The target is a DUF1311 domain-containing protein from Acinetobacter, and the sequence used here may represent a single domain of it. Its site is a mostly helical surface that mixes aromatic and aliphatic side chains with polar and charged ones.

Target sequence: MKKFLISFLVSCPIIAYADYSTYFNKCSDESTGITSEILDCIGLEIDYQDDRLNKAYKKLQQQLTKSEKLKLRDEQRAWIKTRDRNVNQIYKTQDGTRADINGRSLYLELTMKQANKLERRIK

Starting design, a 92-residue minibinder: MSKKEEIKEEIKKLREEIKELLEKLEENPDDEDIAFKLFMKLVRANRYYRELKGEKPETPKFLKEIVGAPHVGKGIDEDAIKEIKKFLEELE

Predicted starting complex, target first:
């Protein structure tokens, strides 16, 4: 079943939800199923989404009062602990290549979603 | 053959493949398939290089910029090619 984004210009606000990068999507689609290729795709996308999240965090801070900056910092610290605990649980319960893919994929997904969340708060 | 020696051999192969792809890209700068293949070889070479060093090197800035580029009708620009050539020298 073929699904087009039929209403690109009409239904979507200018602030689009950021998904994975164009290169990550192409990398994922064109990977031959070889584990090292999949891990390469995920690894670089992690670095991209980490940079994106940090940029959004700094930009959001510039718009906040002192007390709101402290609240954001505490929220982000708590989020990091939760992300890392969830990722570590995968490494504790899975082994080898499967653990690497699943753990790094979860890290990537959680980081991308957090970047989206912070970006939506920026005026 | 040790794990480090295997990685060194893979880097050697990737250096040659990257050089070949750069030549093809210079002949056809807007070829998206060549640019994508070059990008994938660079990503793999960077991962092997980081593993070989045992350090925590940052992903090179030029690779992050290529990942963030949202267009499909352009290859890798001239500034990126210069950075790729510098990266190739570091792999030696």
């Amino acid at each position: 079943m073929k699904k087009f984004l039929i209403s690109f210009l009409v239904s979507c606000p200018i602030i689009a939800y950021a998904d994975y990068s164009t290169y990550f999507n192409k990398c994922s689609d064109e990977s031959t199923g070889i584990t090292s290729e999949i891990l390469d795709c995920i690894g670089l996308e992690i670095d991209y989404q980490d940079d994106r999240l940090n940029k959004a965090y700094k930009k959001l801070q510039q718009q906040l009062t002192k007390s709101e900056k402290l609240k954001l910092r505490d929220e982000q610290r708590a989020w990091i602990k939760t992300r890392d605990r969830n990722v570590n649980q995968i490494y504790k319960t899975q082994d080898g290549t499967r653990a690497d893919i699943n753990g790094r994929s979860l890290y990537l997904e959680l980081t991308m979603k957090q970047a989206n969340k912070l970006e939506r708060r920026i005026k | 053959m040790s794990k480090k020696e295997e990685i060194k051999e893979e880097i050697k192969k990737l250096r040659e493949e990257i050089k070949e792809l750069l030549e093809k890209l210079e002949e056809n700068p807007d070829d998206e398939d060549i640019a994508f293949k070059l990008f994938m070889k660079l990503v793999r070479a960077n991962r092997y290089y980081r593993e070989l060093k045992g350090e925590k090197p940052e992903t090179p800035k030029f690779l992050k910029e290529i990942v963030g580029a949202p267009h499909v009708g352009k290859g890798i620009d001239e500034d990126a090619i210069k950075e790729i050539k510098k990266f190739l020298e570091e792999l030696e």

All structures and binding effects described here are computed, and none has been measured. The starting design has no reliably predicted binding mode. Each mutant is built on the incumbent, the best design up to that point, and compared with it.

## Mutant 1: M40K

M40K, in the binder's second helix, comes out ahead in the prediction. The design now settles into a defined pose, with Lys40 just reaching the target's Glu37. A positive charge plausibly suits this acidic neighbor better than methionine does, although so light a contact hardly explains the whole change. The mutation is carried forward.

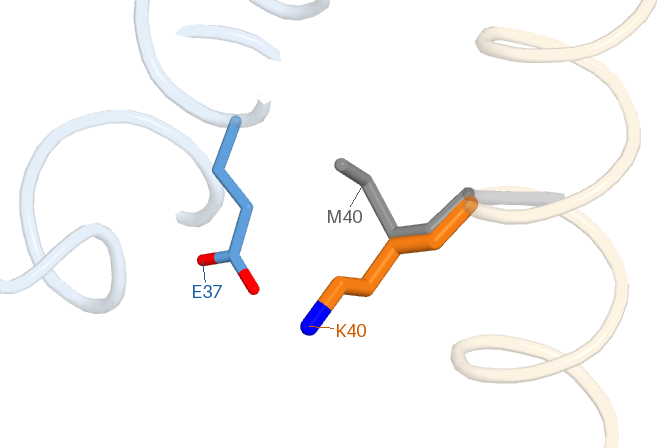
M40K near the target's Glu37, with the old binder laid onto the new pose; in the close-ups the old side chain is gray, the new one orange and target residues blue. In every panel, a dashed line is a polar contact in that particular model; only those that persist from model to model count as bonds in the text.

## Mutant 2: V67Q

With V67Q, in the third helix, the design comes out level with the incumbent. Val67 lies against the target's Tyr23, Leu44 and Tyr48. Gln67 keeps the latter two, exchanges Tyr23 for Ser21 and hydrogen-bonds to Glu45. Elsewhere the binder's Ala69 gains a backbone hydrogen bond to the target's Thr22, while its Arg50 loses a salt bridge with Asp47. Gains and losses appear to cancel, and valine stays.

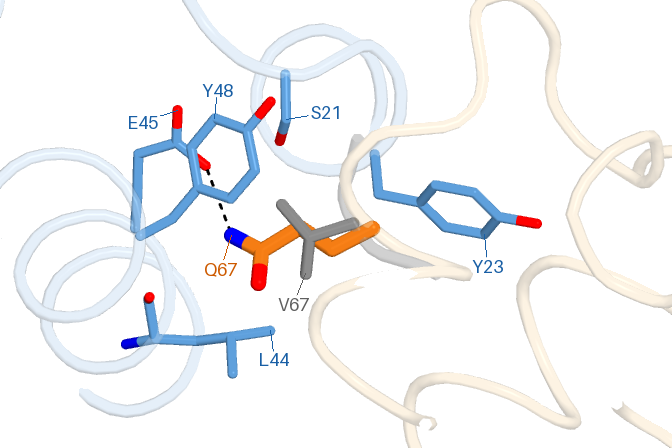
V67Q with target residues Ser21, Tyr23, Leu44, Glu45 and Tyr48.

## Mutant 3: V67K

V67K, at the same position, comes out far behind in the prediction. Where valine contacted the target's Tyr23, Leu44 and Tyr48, lysine leaves the design without a dependable pose. A long, charged side chain is probably hard to accommodate against this largely nonpolar patch. The incumbent stands.

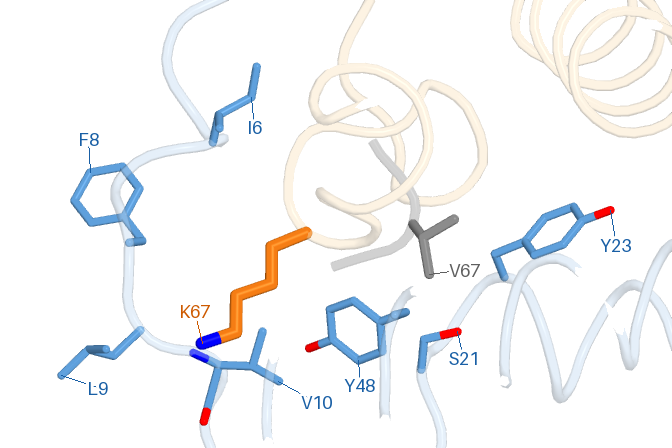
V67K laid onto the earlier design's pose, with target residues including Ser21, Tyr23 and Tyr48.

## Mutant 4: K74Y

The loop mutation K74Y falls behind the incumbent in the prediction and is not kept. The binder's Lys74 has no persistent contact with the target, yet with tyrosine there the complex can no longer be modelled with confidence. The contacts do not explain this.

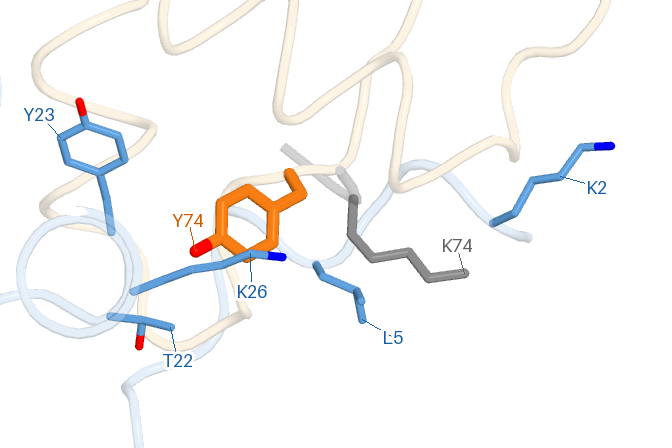
K74Y laid onto the earlier design's pose, with target residues including Thr22, Tyr23 and Lys26.

## Mutant 5: D30Y

D30Y, in another binder loop, also comes out behind. Neither aspartate nor tyrosine engages the target consistently, so the new ring finds no partner. The binder's Lys40 gains a salt bridge with the target's Glu37, which leaves the predicted decline unexplained. Asp30 is retained.

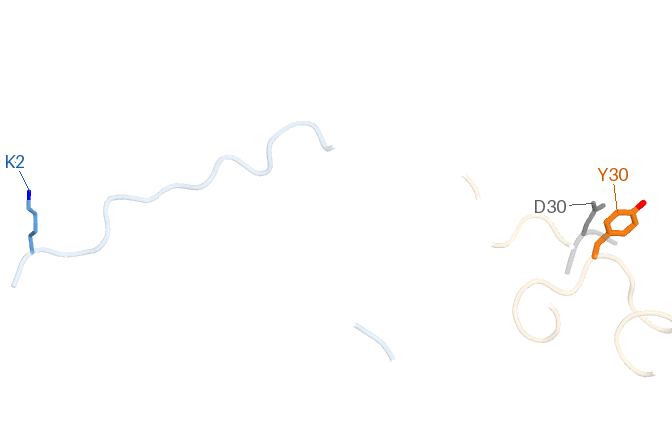
D30Y with the target's Lys2.

## Mutant 6: F39M

The prediction puts F39M, in the second helix, ahead of the incumbent. Phe39 rests on the target's Tyr23 and Leu44, whereas Met39 touches only Tyr23. Elsewhere the binder's Lys40 forms a salt bridge with Glu37, and its Pro70 and Val72 engage Thr22 through a backbone hydrogen bond and packing, respectively. The binder's Arg47 loses a hydrogen bond to the backbone of the target's Ser36. A slimmer, flexible side chain may let the surrounding residues seat better. Met39 joins Lys40 in the incumbent.

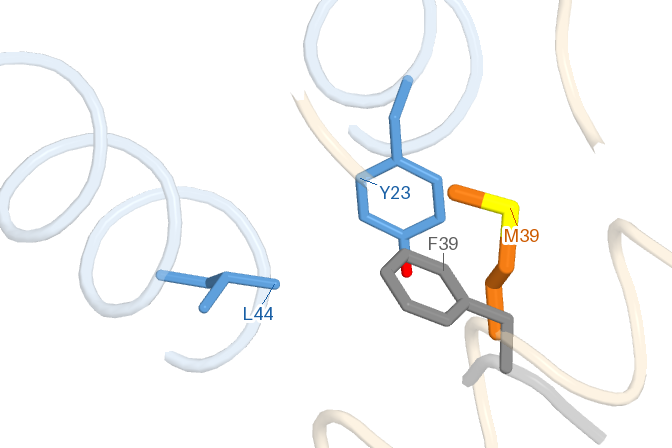
F39M with the target's Tyr23 and Leu44.

## Mutant 7: R44N and G68N

Together, R44N in the second helix and G68N in the third come out even with the incumbent. Arg44 hydrogen-bonds to the target's Ser36 and both packs and pairs with Asp40, which the shorter, neutral Asn44 merely grazes. Gly68 hardly reaches the target's Tyr48, while Asn68 contacts Ser21 and Tyr48 and hydrogen-bonds to Tyr48 and the Thr22 backbone.

The binder's Val67 also gains backbone hydrogen bonds with the target's Thr22 and Tyr23, as its Pro70 and Val72 let go of Thr22. The two mutations may offset each other, or both may matter little. Neither is adopted.

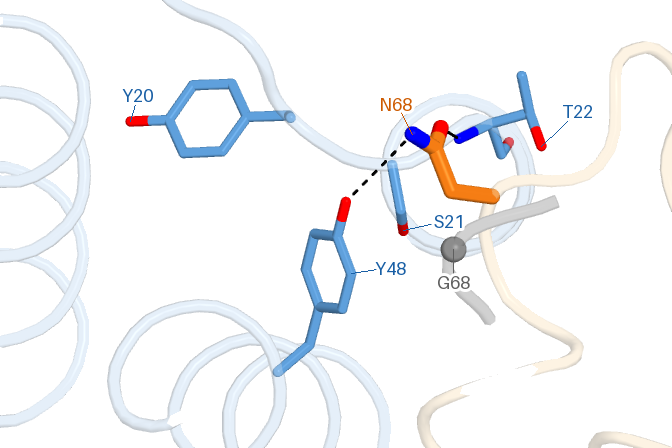
G68N with target residues Tyr20, Ser21, Thr22 and Tyr48.

## Mutant 8: V67A and G68K

V67A and G68K, adjacent in the third helix, come out far ahead in the prediction. Ala67 gives up valine's packing on the target's Tyr23, Leu44 and Tyr48, and instead makes backbone-to-backbone hydrogen bonds with Thr22 and Tyr23. Lys68 lies against Tyr48, which glycine scarcely reached. The backbone hydrogen bond to Thr22 passes from the binder's Pro70 to Ala69, and its Val72 leaves Thr22 and Lys26.

A small side chain at position 67 may let the main chain approach closely while position 68 covers the tyrosine. This mutant alone cannot divide the credit, and both mutations are carried forward.

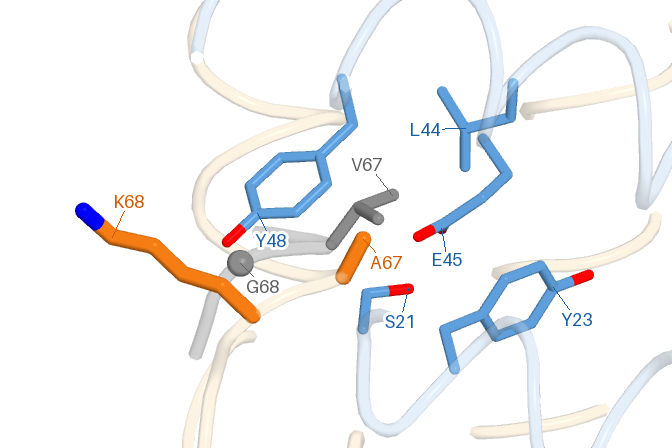
V67A and G68K with target residues Ser21, Tyr23, Leu44, Glu45 and Tyr48.

## Mutant 9: K40M and A67V

Restoring two starting residues with K40M and A67V leaves the design far behind in the prediction. At position 40, faint contacts with the target's Tyr23 and Glu37 become equally faint ones with Cys27 and Glu37. Val67 packs on Tyr23 and Leu44 but lacks alanine's backbone hydrogen bonds.

The binder's Asp33 gains a salt bridge with the target's Lys26, but Val43 loses Tyr23, Arg50 loses Asp47 and Lys64 loses Tyr48. The branched side chain may hold the helix away, though the lost charge could also contribute. The incumbent is unchanged.

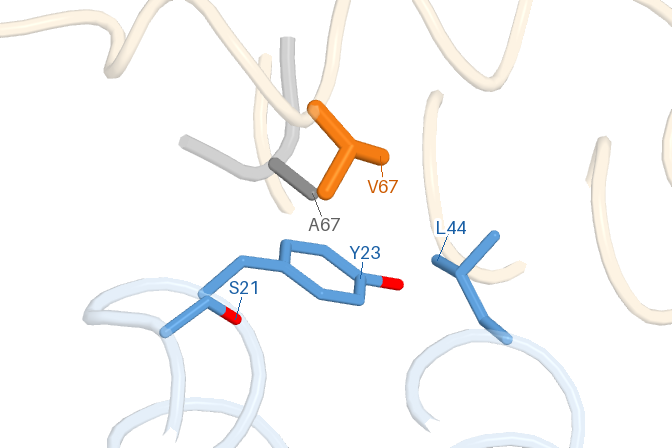
A67V with the target's Ser21, Tyr23 and Leu44.

## Mutant 10: M39V and L63A

M39V in the second helix, combined with L63A in the third, comes out well behind, by a large margin. The direct contacts change little: Val39 still meets the target's Tyr23, and Ala63, like leucine, only brushes Leu44.

Elsewhere the binder loses the packing of Val43 on Tyr23, Arg44 on Asp40 and Lys64 on Tyr48. Its Lys40 and Pro70 gain contacts, but Lys68 approaches the like charge of the target's Lys55. Shortening two nonpolar side chains may weaken the support for neighboring residues, with neither mutation separately to blame. Both are discarded.

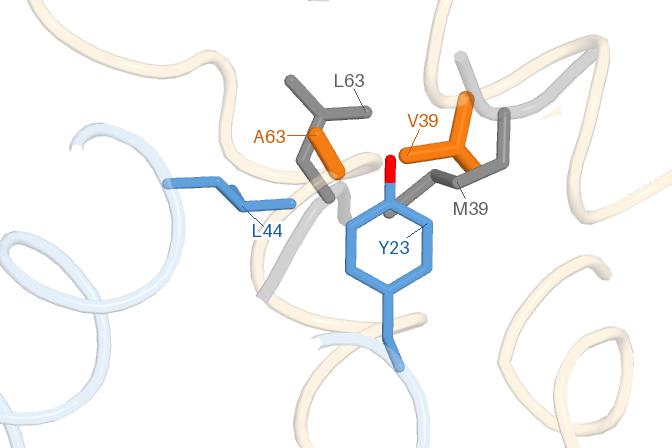
M39V and L63A with the target's Tyr23 and Leu44.

## Mutant 11: A67Q

On its own, A67Q comes out far behind the incumbent in the prediction. Gln67 contacts the target's Ser21, Leu44 and Tyr48 and hydrogen-bonds to Glu45 and the Leu44 backbone, but alanine's main-chain bonds to Thr22 and Tyr23 disappear. The binder's Val72 gains Tyr23, while Thr59 stops packing on Asp47 and Lys64 on Tyr48.

Glutamine matched valine in an earlier background, so the large deficit here suggests that alanine allows a close fit that neither larger residue reproduces. Ala67 stays.

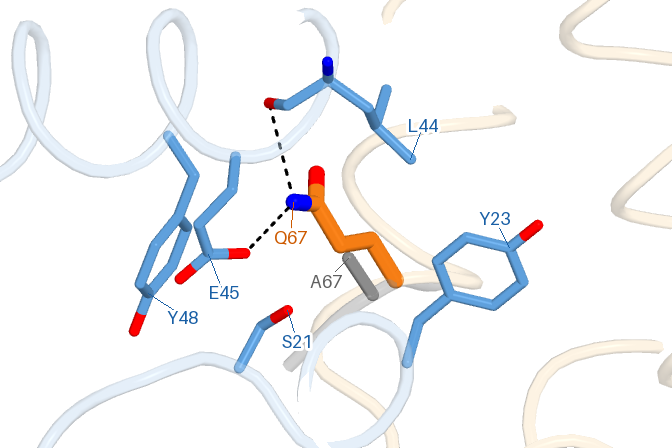
A67Q with target residues Ser21, Tyr23, Leu44, Glu45 and Tyr48.

## Mutant 12: F36V

F36V, in the second helix, comes out behind and is rejected. Phe36 spans the target's Tyr23, Lys26, Cys27 and Glu30, whereas valine reaches only Lys26. The binder's Glu32 gains a salt bridge with Lys26, but its Asp33 nears the like-charged Glu30, and Val43, Arg44 and Arg50 each lose contact with part of the site. Valine appears too small to cover the surface occupied by the ring.

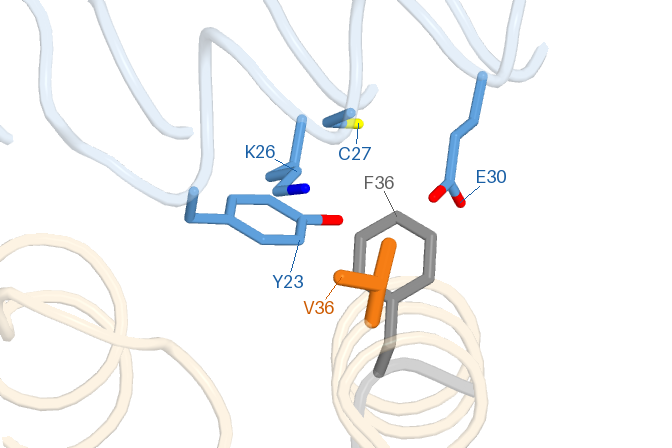
F36V with target residues Tyr23, Lys26, Cys27 and Glu30.

## Mutant 13: R47L and A69S

The prediction places R47L in the second helix, paired with A69S in a loop, far behind. Leu47 touches the target's Asp40 but cannot replace arginine's salt bridge with it. Ser69 keeps the backbone hydrogen bond to Thr22, and the binder's Arg44 loses its hydrogen bond to Ser36 and its packing on Asp40. Putting a nonpolar group against a carboxylate is the likelier cause, although the mutations are not separated. Neither is kept.

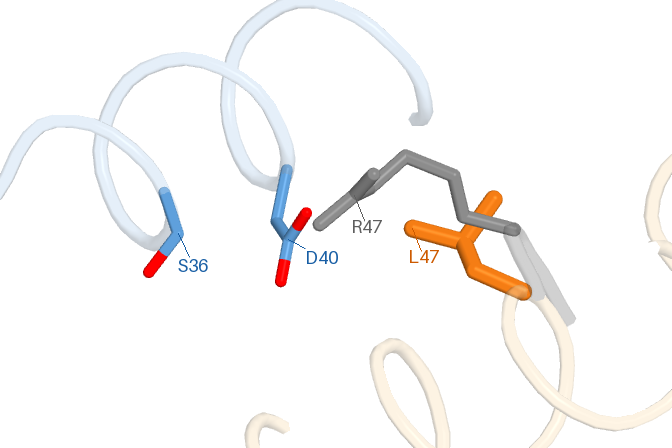
R47L with the target's Ser36 and Asp40.

## Mutant 14: K64F

K64F, in the third helix, comes out ahead in the prediction. Lys64 lies against the target's Tyr48 and Asp51, and Phe64 extends that coverage to Leu44 and Asp47. The binder's Lys61 now forms a salt bridge with Asp51, and its Leu63 packs on Leu44. The ring probably buries the nonpolar surface of Leu44 and Tyr48 more effectively, while a neighbor supplies the positive charge. This mutant becomes the incumbent.

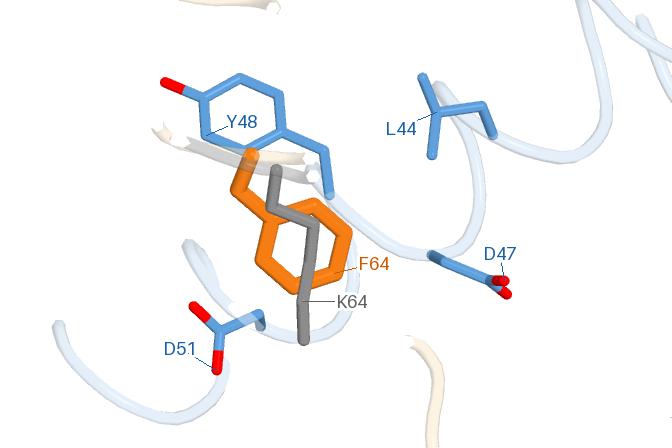
K64F with target residues Leu44, Asp47, Tyr48 and Asp51.

## Mutant 15: V43M and T59K

With V43M in the second helix and T59K in a loop, the design comes out far behind. Met43 keeps valine's contacts with the target's Asp40 and Leu44 but loses Tyr23. Lys59 lies on Leu44, abandoning threonine's hydrogen bond and packing with Asp47.

The pose shifts, and the binder's Arg44 loses Ser36 and Asp40 altogether. New contacts from its Asp33, Met39 and Lys40 do not compensate. Either longer side chain could be displacing the binder, and both are dropped.

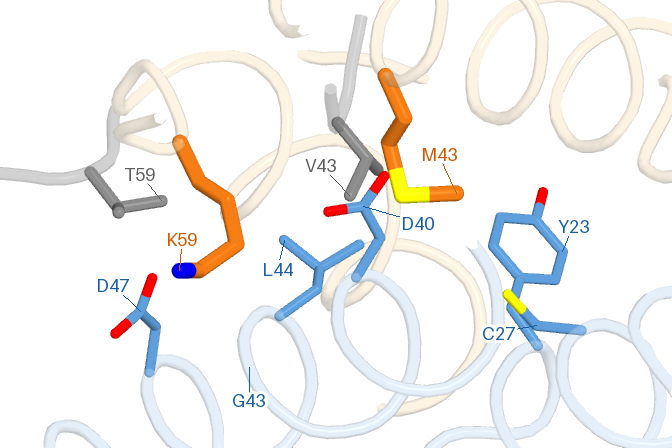
V43M and T59K with target residues including Tyr23, Asp40, Leu44 and Asp47.

## Mutant 16: F36A

F36A trails the incumbent in the prediction. Alanine retains none of the ring's contacts with the target's Tyr23, Lys26, Cys27 and Glu30, although the binder's Arg47 gains packing on Leu39 and Asp40. As with valine, the result suggests that this position needs a broad side chain. Phe36 remains.

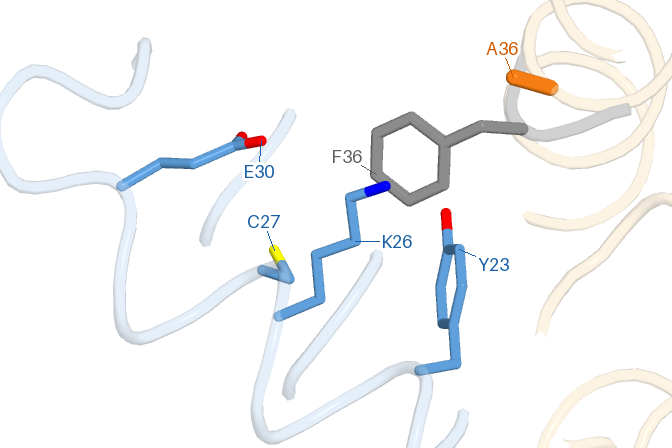
F36A with target residues Tyr23, Lys26, Cys27 and Glu30.

## Mutant 17: K68E

The charge reversal K68E comes out level in the prediction. Glu68 lies against the target's Tyr48, as lysine does, and adds a hydrogen bond to it. The sign of the charge seems unimportant here, perhaps because both side chains offer methylene groups to the ring. Lys68 is kept.

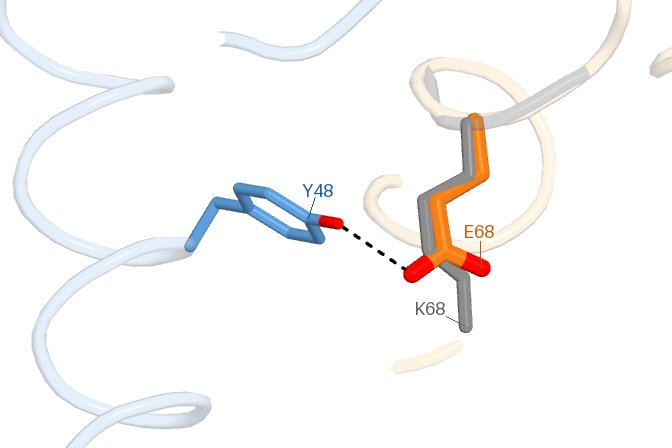
K68E with the target's Tyr48.

## Mutant 18: R44M

R44M comes out neither ahead nor behind. Met44 only skims the target's Asp40, giving up arginine's salt bridge and packing there and its hydrogen bond to Ser36. The binder's Lys40 gains packing on Tyr23, and its Arg47 on Asp40. Together with the asparagine mutant, this suggests that Arg44 is dispensable, possibly because Arg47 also serves Asp40. The incumbent stands.

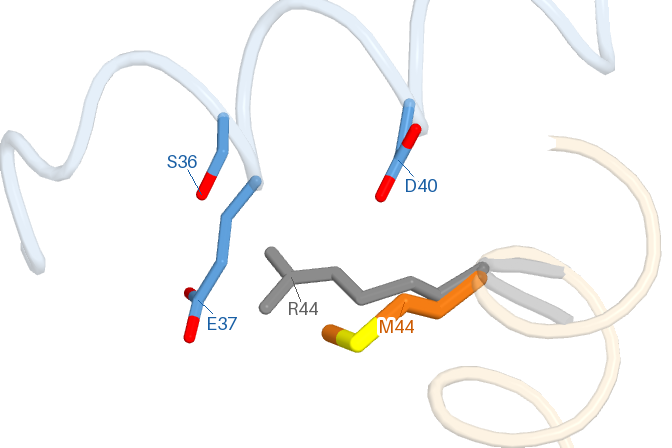
R44M with the target's Ser36, Glu37 and Asp40.

## The resulting design

The best design overall is mutant 14, which carries F39M, M40K, K64F, V67A and G68K. It comes out far ahead of the start in the prediction, and its interface is modelled with confidence.

Final sequence: MSKKEEIKEEIKKLREEIKELLEKLEENPDDEDIAFKLMKKLVRANRYYRELKGEKPETPKFLFEIAKAPHVGKGIDEDAIKEIKKFLEELE

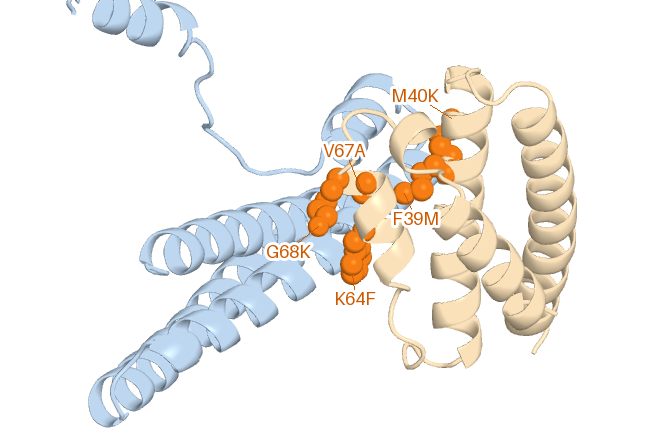
The final complex, with the target in pale blue, the binder in pale orange and side chains that differ from the start as orange spheres.

## What the target wants from a binder

The predictions favor close nonpolar coverage of the target's Tyr23, Leu44 and Tyr48. From the binder's second helix, this means a broad ring at position 36, methionine rather than phenylalanine at 39 and probably a compact residue such as valine at 43. From the third, it means an aromatic ring at 64, with Leu63 beside it, and a small residue at 67 so that the main chain there and at 69 can hydrogen-bond to the target's Thr22 and Tyr23. Lysine and glutamate serve equally at 68.

Around this patch, the models pair the target's acids with positive side chains: the binder's Lys40 with Glu37, Arg47 with Asp40, Arg50 with Asp47 and Lys61 with Asp51. Its Thr59 adds a hydrogen bond to Asp47. Among these, only Lys40 is supported by a single mutation, and the salt bridge from Arg44 appears optional.

The predictions disfavor larger or charged residues at binder position 67, small ones at 36, and tyrosine at loop positions 30 and 74. On the evidence of paired mutations only, they also argue against shortening 39 and 63, lengthening 43 and 59, and replacing Arg47 with leucine.